# Tuning a minibinder against adenosylcobinamide kinase

The starting design is a 65-residue minibinder that presents three strands and a helix to its target, adenosylcobinamide kinase from Bacillaceae. All structures and binding outcomes here are computed predictions, not measurements.

Target sequence: MLIFISGGVRSGKSGVAEKVAMRDLYPDGRLLYVACGSRTDAEMDERIWHHQQRRASSGCSWTTIEKHVDIAEIDVKASDTLLIDCVTTLLANEYFRDDKPAAEAGGRITKGIVKLAKQTHTVVVVSNELSFEEPASKLTSDYMKKLGFIHQRLVQESSVAILVEHGIPIIKKGGVQCGGL

Starting design: GVEVVELEIIERKKKGSVVYIVIAESEDGKNFPYIEEIPESEANKEKQYKIMQKAIEWAEKQLKR

Predicted starting complex, target first:
């Protein structure tokens, strides 16, 4: 199953995503937190720190994986539940990598996440909701177009899509089942 | 008015350059990306701070439109 969660920088989307991932675990299945940034990235360090604080209080055992590119290469089991945090960072890594085409970054990410969702119990994927305003540059425009493509594909493939605003989940796809999944 | 209240910054190091992706969030929840690539030899904390300031200024310009 694939669940897509988006929101602004400080929307609370990561906390919502963790709750969603924990609600309907496969018995004895792993919980995998997939950190797409590095620990030397200040924003990624903060996300990992906040996740670790919430994990300590949750009563669930999470395993953290760092995966900056090639998301499909994560070794998974059918009983796994993954939280991918986040598409914005994963696109930054894939789009600006030296060894694979930027033009195909959107396809690599979407196919990889969908593959993981088919191979596991649940994949919860987190991304940033970006403004549709005028981009600052051609580089910004190209990145925004790729992110928009990824979002559109992930929503199409998802069973549940959630927008988080001010800590409040707003169900955009999947009806009332998202709370119980 | 509406001001920028939060920032997220993503740093991507590649051969010969560093890419900064800054996302500025306004009080009303709008998120404005700003991306700049610089030579690795120019990358330091002062340059990163200047890029963050440019991202804020760009977002504020959009909010006035």
């Amino acid at each position: 199953m694939l669940i897509f969660i988006s929101g602004g920088v400080r929307s609370g989307k990561s906390g919502v995503a963790e709750k969603v991932a924990m609600r309907d675990l496969y018995p004895d299945g792993r919980l995998l937190y997939v950190a797409c940034g590095s620990r030397t990235d200040a924003e990624m360090d903060e996300r990992i720190w906040h996740h670790q604080q919430r994990r300590a209080s949750s009563g669930c055992s999470w395993t953290t994986i760092e995966k900056h590119v090639d998301i499909a290469e994560i070794d998974v089991k059918a009983s796994d539940t993954l939280l991918i945090d986040c598409v914005t960072t994963l696109l930054a890594n894939e789009y600006f990598r030296d060894d694979k085409p930027a033009a195909e970054a959107g396809g690599r990410i979407t196919k990889g996440i969908v593959k993981l969702a088919k191979q596991t119990h649940t994949v919860v994927v987190v991304s940033n909701e970006l403004s549709f305003e005028e981009p600052a540059s051609k580089l910004t425009s190209d990145y925004m177009k790729k992110l928009g493509f990824i979002h559109q594909r992930l929503v199409q493939e998802s069973s549940v899509a959630i927008l988080v605003e001010h800590g409040i989940p707003i169900i955009k796809k999947g009806g009332v089942q998202c709370g119980g999944l | 008015g509406v001001e920028v209240v939060e920032l997220e910054i993503i740093e991507r190091k590649k051969k010969g350059s560093v890419v900064y992706i800054v996302i500025a969030e306004s009080e009303d929840g709008k998120n404005f990306p700003y991306i700049e690539e610089i030579p690795e030899s120019e990358a330091n904390k002062e340059k990163q701070y200047k890029i963050m300031q440019k991202a804020i200024e760009w977002a504020e310009k959009q909010l006035k439109r």

On the binder's first strand, E6 forms a salt bridge with target R10, E8 pairs with target R47 and hydrogen-bonds to target N128, and I10 rests on target T88. The second strand lays V19, I21 and I23 across a largely nonpolar surface that includes target F96, Y143 and L130, while binder E25 hydrogen-bonds to the backbone of target V9 and R10.

On the third strand, N31 links two target loops at V9 and S131, and binder P33 and I35 lie against the target helix around T140. From the binder's helix, W58 covers target E134, P135 and A136.

Each step makes substitutions in the working design, meaning the best design so far.

## Step 1: I10R and N31W

According to the structural model, I10R with N31W greatly decreases binding, so both are discarded. The new arginine hydrogen-bonds to target T89 but sits near the like charge of target R47. The tryptophan reaches target Y143 and L147, giving up the asparagine's hydrogen bonds to target V9 and S131. Either repulsion or lost hydrogen bonding could be responsible.

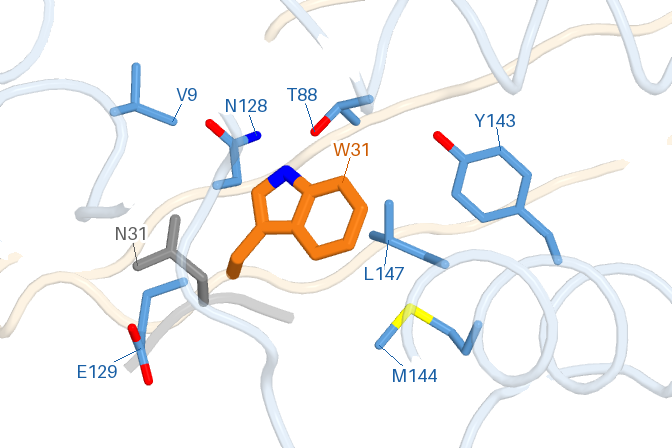
N31W, with the old side chain in gray, the new one in orange and target residues including V9, N128, Y143 and L147 in blue. Dashes in these pictures mark polar contacts in a single prediction; the text counts only contacts that most of the models share.

## Step 2: I10Y

In the I10Y variant, predicted binding is weaker than in the working design, and isoleucine stays. Tyrosine keeps the contact with target T88 and adds T89, but nearby binder E8 loses touch with target E43 and N128. The larger ring may disturb how the first strand sits, despite its added packing.

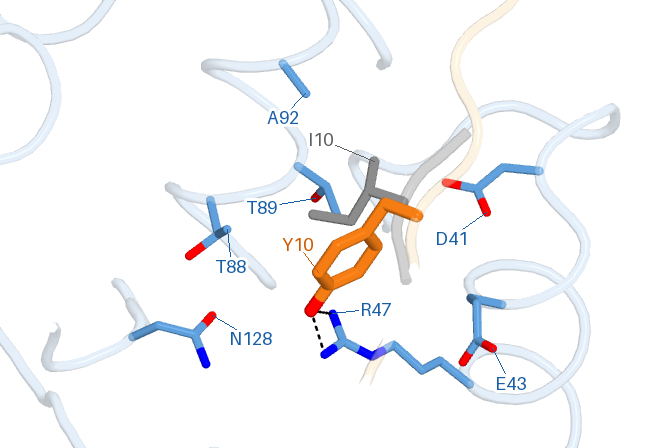
I10Y among target residues including E43, T88, T89 and N128.

## Step 3: R12F and W58Y

The R12F and W58Y variant will presumably bind far more weakly than the working design, and is set aside. Phenylalanine settles on target N93 and F96, which arginine only grazed. Tyrosine keeps the tryptophan's packing and adds a hydrogen bond to the backbone of target E134. Meanwhile, binder I10 leaves target T88 and binder E11 approaches the like charge of target D41. The cost may lie along the first strand, though this step alone cannot assign it.

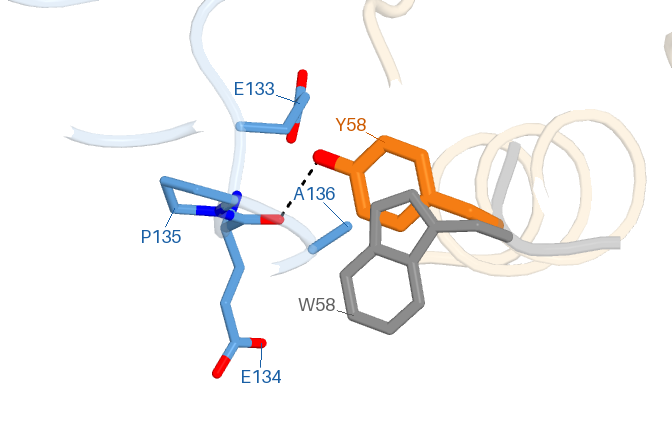
W58Y beside target E133, E134, P135 and A136.

## Step 4: N31Y and Q62H

Grafting N31Y and Q62H onto the working design greatly loosens its modelled grip, so neither is kept. On the helix, histidine turns a glancing contact into a hydrogen bond with the backbone of target E134. Tyrosine lies against target N128, E129 and L130 but forfeits the hydrogen bonds to target V9 and S131. The parallel with step 1 suggests that binder position 31 suits a small polar residue, although neither aromatic was tried alone.

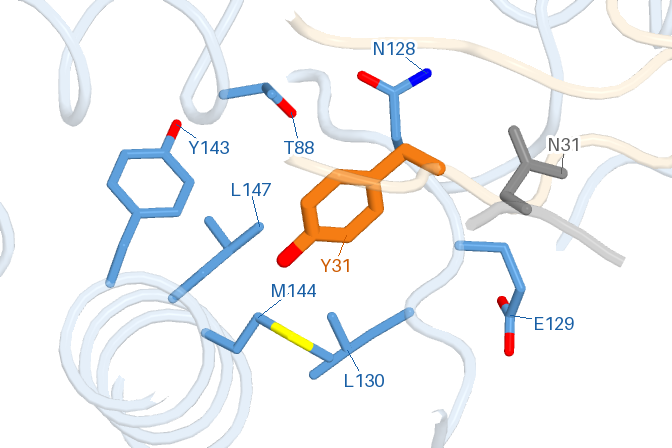
N31Y with target residues including N128, E129 and L130.

## Step 5: E11R and R12D

With E11R and R12D, predicted affinity seems about the same, and the working design stands. Binder position 11 loses its faint contact with target D41, and the new aspartate sits near the like charge of target D98. The binder also shifts: its E3 replaces E6 as the partner of target R10, and its V5 meets target V9. These new contacts may offset the losses.

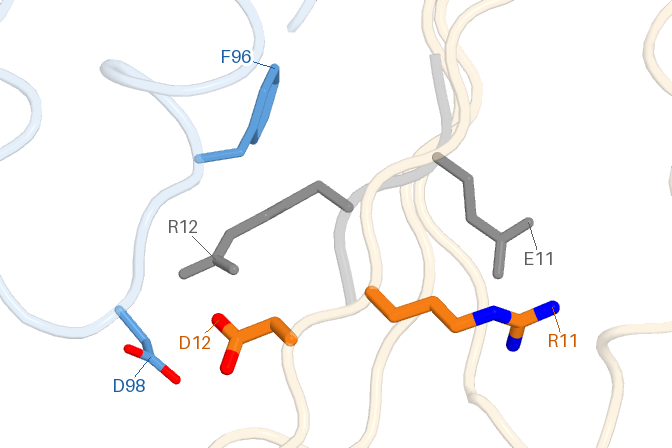
E11R and R12D with target F96 and D98, the old binder overlaid on the new pose.

## Step 6: E11K and F32I

The model predicts that E11K with F32I leaves binding essentially unaffected, and neither is adopted. Lysine, like the glutamate before it, only brushes target D41. On the third strand, isoleucine gives up most of the phenylalanine's contact with target S131 and E133, which suggests that the ring contributes little.

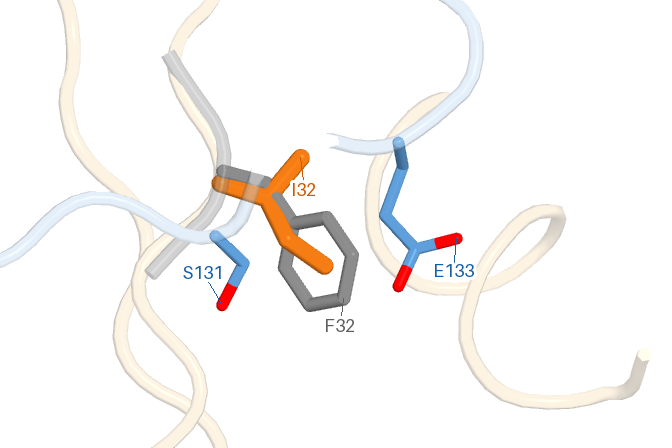
F32I beside target S131 and E133.

## Step 7: V19A

In the V19A variant, computed binding is about as strong as in the working design, which keeps valine. Alanine still reaches target F96 from the second strand, and binder R12 now leans on that ring too, perhaps making up for the smaller side chain.

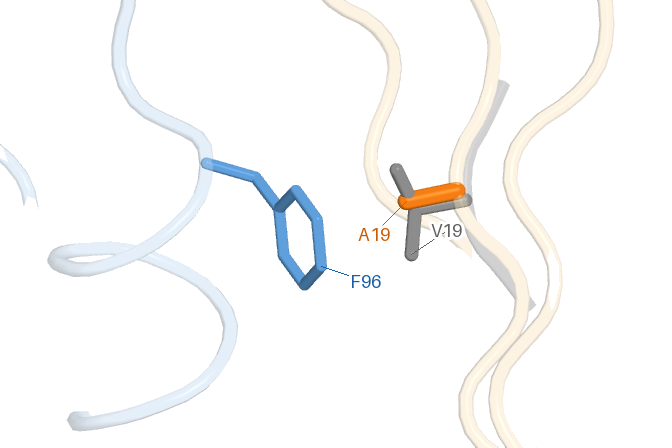
V19A next to target F96.

## Step 8: E25V

The E25V variant is expected to bind far more weakly than the working design, and is dropped. The model cannot place this variant reliably, so there are no new contacts to read. Glutamate hydrogen-bonds to the backbone of target V9 and R10, which a valine side chain cannot do, so the substitution plausibly removes a polar anchor.

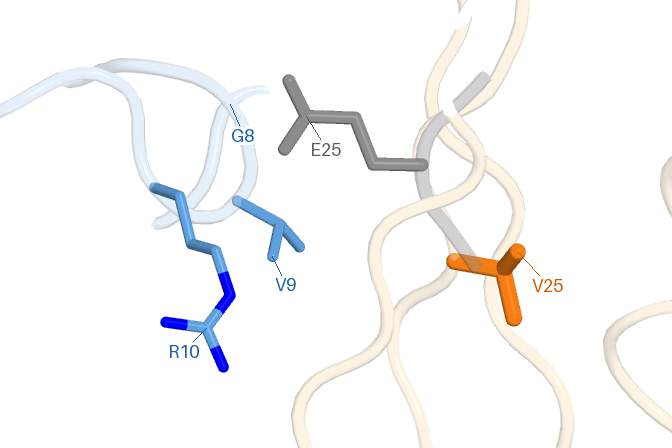
E25V with target G8, V9 and R10.

## Step 9: E6K and P33V

Adding E6K and P33V sharply loosens the predicted grip, and both are rejected. Lysine touches target V9 but loses the salt bridge to target R10, with no replacement of the kind seen in step 5. Valine keeps target T140 and trades M144 for L130 and Y143, while binder N31 loses its hydrogen bond to target V9. The charge reversal, a disturbed third strand or both may be at fault.

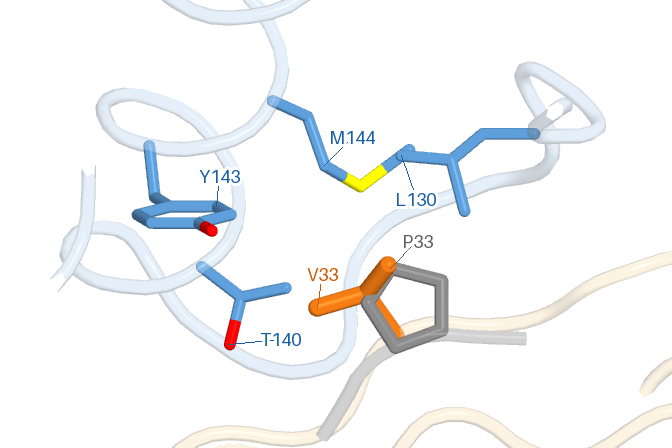
P33V among target L130, T140, Y143 and M144.

## Step 10: K30R

The K30R variant's computed affinity appears to roughly match that of the working design, so lysine remains. On the third strand, lysine forms a salt bridge with target E133, whereas arginine only skims target S131 and E133. That bridge is probably worth little, as is common for charge pairs exposed to water.

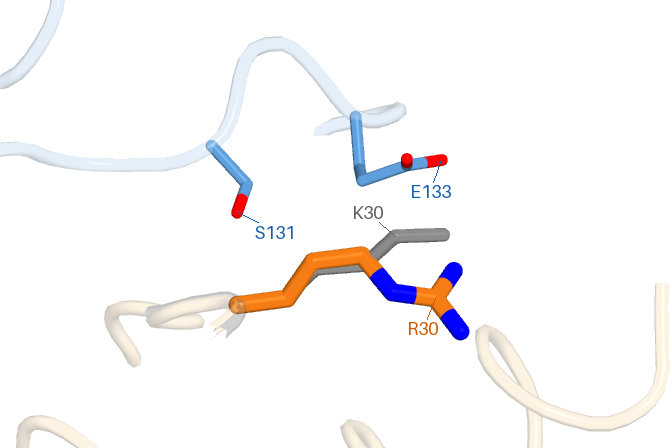
K30R near target S131 and E133.

## Step 11: E6W and R12F

According to the model, E6W with R12F decreases binding, and the pair is not kept. Tryptophan lies against target R10 but cannot pair with its charge. Phenylalanine again settles on target N93 and F96, and binder I10 again leaves target T88. Both variants carrying R12F fare poorly, which casts suspicion on it without isolating it.

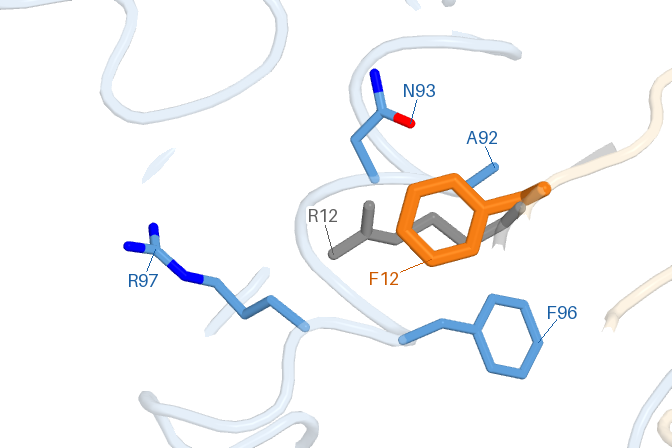
R12F beside target A92, N93, F96 and R97.

## Step 12: I21L

In the I21L variant, predicted binding is about as strong as in the working design, which is unchanged. From the second strand, isoleucine touches target A92, F96 and Y143, while leucine keeps only Y143. In this setting, either aliphatic shape appears adequate.

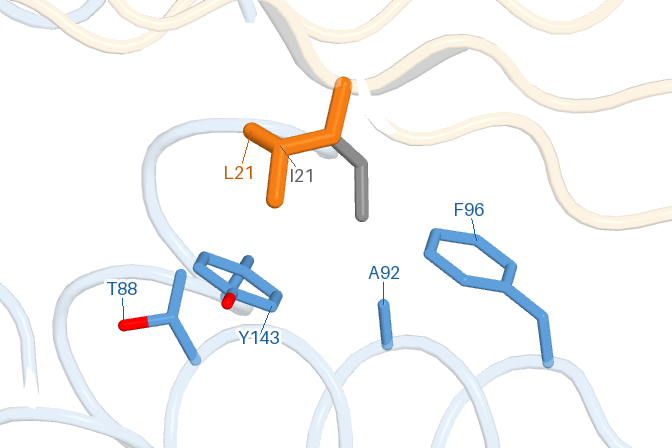
I21L among target T88, A92, F96 and Y143.

## Step 13: F32W and P33L

The F32W and P33L variant is expected to bind on par with the working design, and is not carried forward. Tryptophan covers target S131 and E133 as phenylalanine did. Leucine keeps the proline's contacts and adds target L130 and Y143. On the first strand, R12 gains a hydrogen bond to target N93, while binder E8 and I10 release target N128 and T88. Gains and losses may cancel.

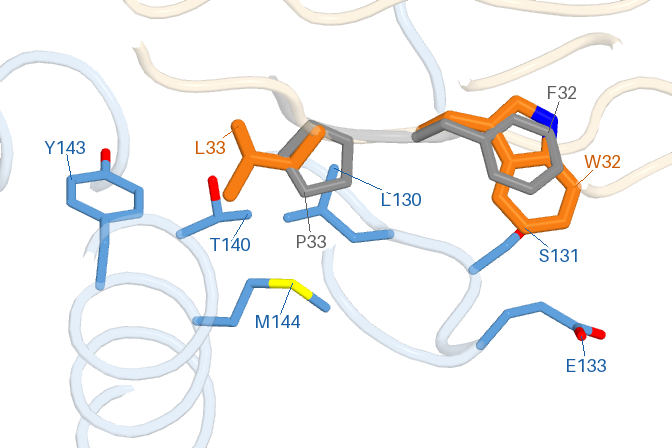
F32W and P33L with target residues including L130, S131, E133 and Y143.

## Step 14: K13P

Grafting K13P onto the working design improves its predicted grip, and this variant becomes the working design. The loop lysine had no lasting contact, and proline only grazes target D98, so direct contact explains little. The binder shifts, with its E3 taking over the salt bridge to target R10 from E6 and its V5 meeting target V9.

Proline restricts the backbone and may steady the loop in a favorable shape. Step 5 produced the same exchange of contacts without a gain, so that exchange alone seems insufficient.

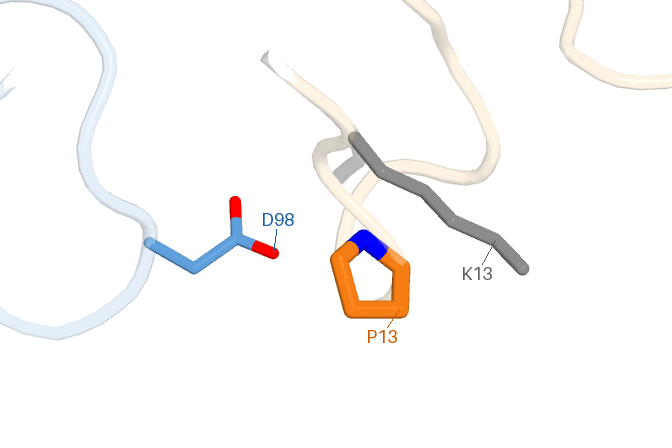
K13P near target D98, the old binder overlaid on the new pose.

## Step 15: E8Q and I21L

With E8Q and I21L, predicted affinity is higher than that of the working design, and both join K13P. In the shifted pose, binder E8 hydrogen-bonds to target S38 and N93. Glutamine keeps the bond to N93 and leaves S38 for target T89, packing against it and bonding to its backbone. Leucine trades target A92 and F96 for Y143.

Unlike glutamate, glutamine is neutral and can donate hydrogen bonds, which may suit this site. I21L alone made little difference in step 12, but that was before the shift, so neither substitution can take sole credit.

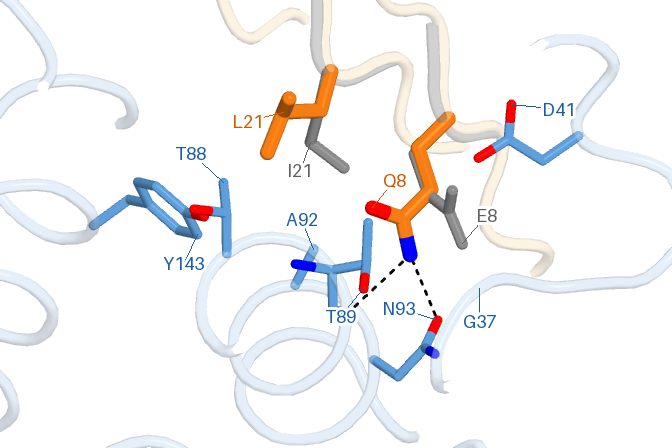
E8Q and I21L with target residues including T89, A92, N93 and Y143.

## Step 16: W58Y

The model indicates that W58Y leaves binding about the same, so tryptophan stays. Either ring covers target E134, P135 and A136. Tyrosine adds a hydrogen bond to the backbone of target E134, while binder N31 loses contact with target L130. This tolerance points toward R12F as the problem in step 3, though the working design has since changed.

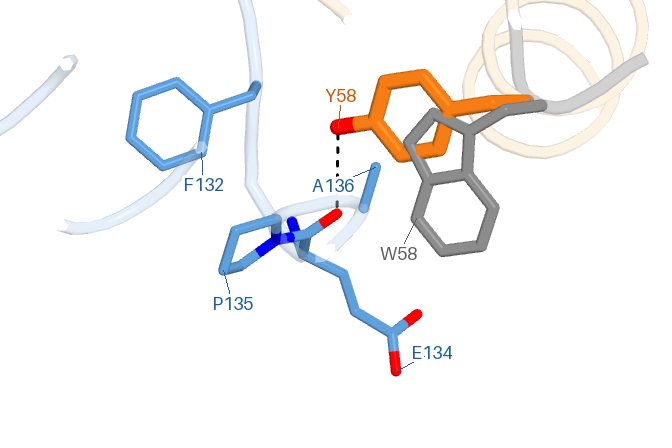
W58Y beside target F132, E134, P135 and A136.

## Step 17: P33L and Y34A

The P33L and Y34A variant is predicted to bind on par with the working design, and neither substitution is adopted. Leucine adds target Y143 to the proline's contacts, while alanine gives up most of the tyrosine's contact with target A136. These third-strand changes may offset each other, or each may matter little.

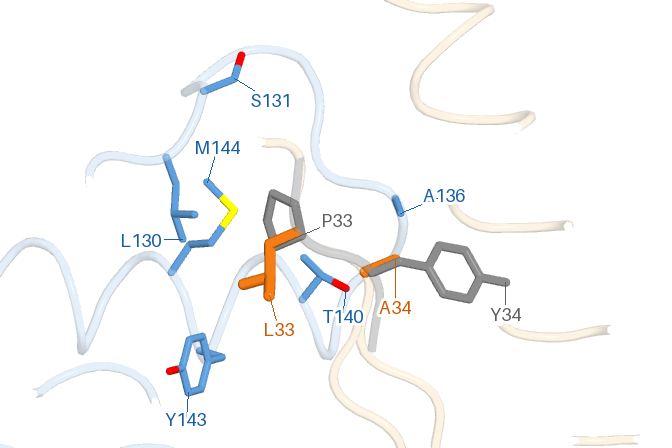
P33L and Y34A with target residues including L130, A136, T140 and Y143.

## The final design

The best design overall comes from step 15 and carries E8Q, K13P and I21L. It is predicted to bind far better than the starting design, and its interface is modelled with confidence.

Final sequence: GVEVVELQIIERPKKGSVVYLVIAESEDGKNFPYIEEIPESEANKEKQYKIMQKAIEWAEKQLKR

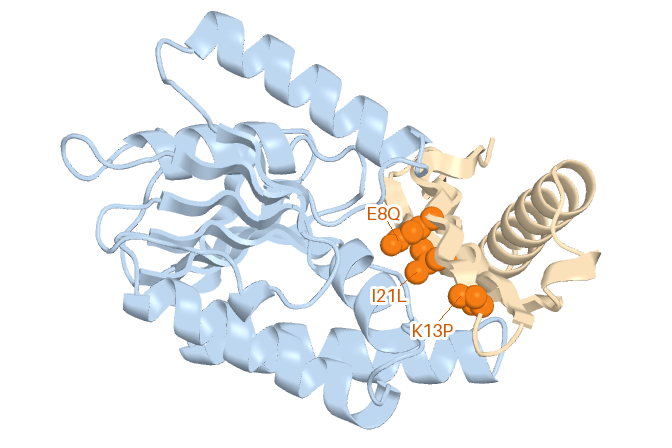
The final complex, with the target pale blue, the binder pale orange and the side chains changed by E8Q, K13P and I21L as orange spheres.

## What this target wants from a binder

The predictions favor polar and acidic partners for the target loop at G8, V9 and R10. Binder N31 ties this loop to target S131, binder E25 lies against it, and a glutamate at binder position 3 or 6, depending on the pose, pairs with target R10.

They also favor nonpolar cover for target F96, L130 and Y143, supplied by binder I10, V19, L21, I23, P33 and I35, and an aromatic ring at binder position 58 over target P135. Proline at binder position 13 is preferred, as is Q8 together with L21. In that arrangement, binder R12 and K14 engage target D98. Binder positions 11, 19, 30, 32 and 34 appear more forgiving.

The predictions argue against valine at binder position 25 and tyrosine at 10. Less certainly, because they were tried only in pairs, they disfavor large aromatics at 31, arginine at 10, phenylalanine at 12 and substitutions that leave target R10 without an acidic partner.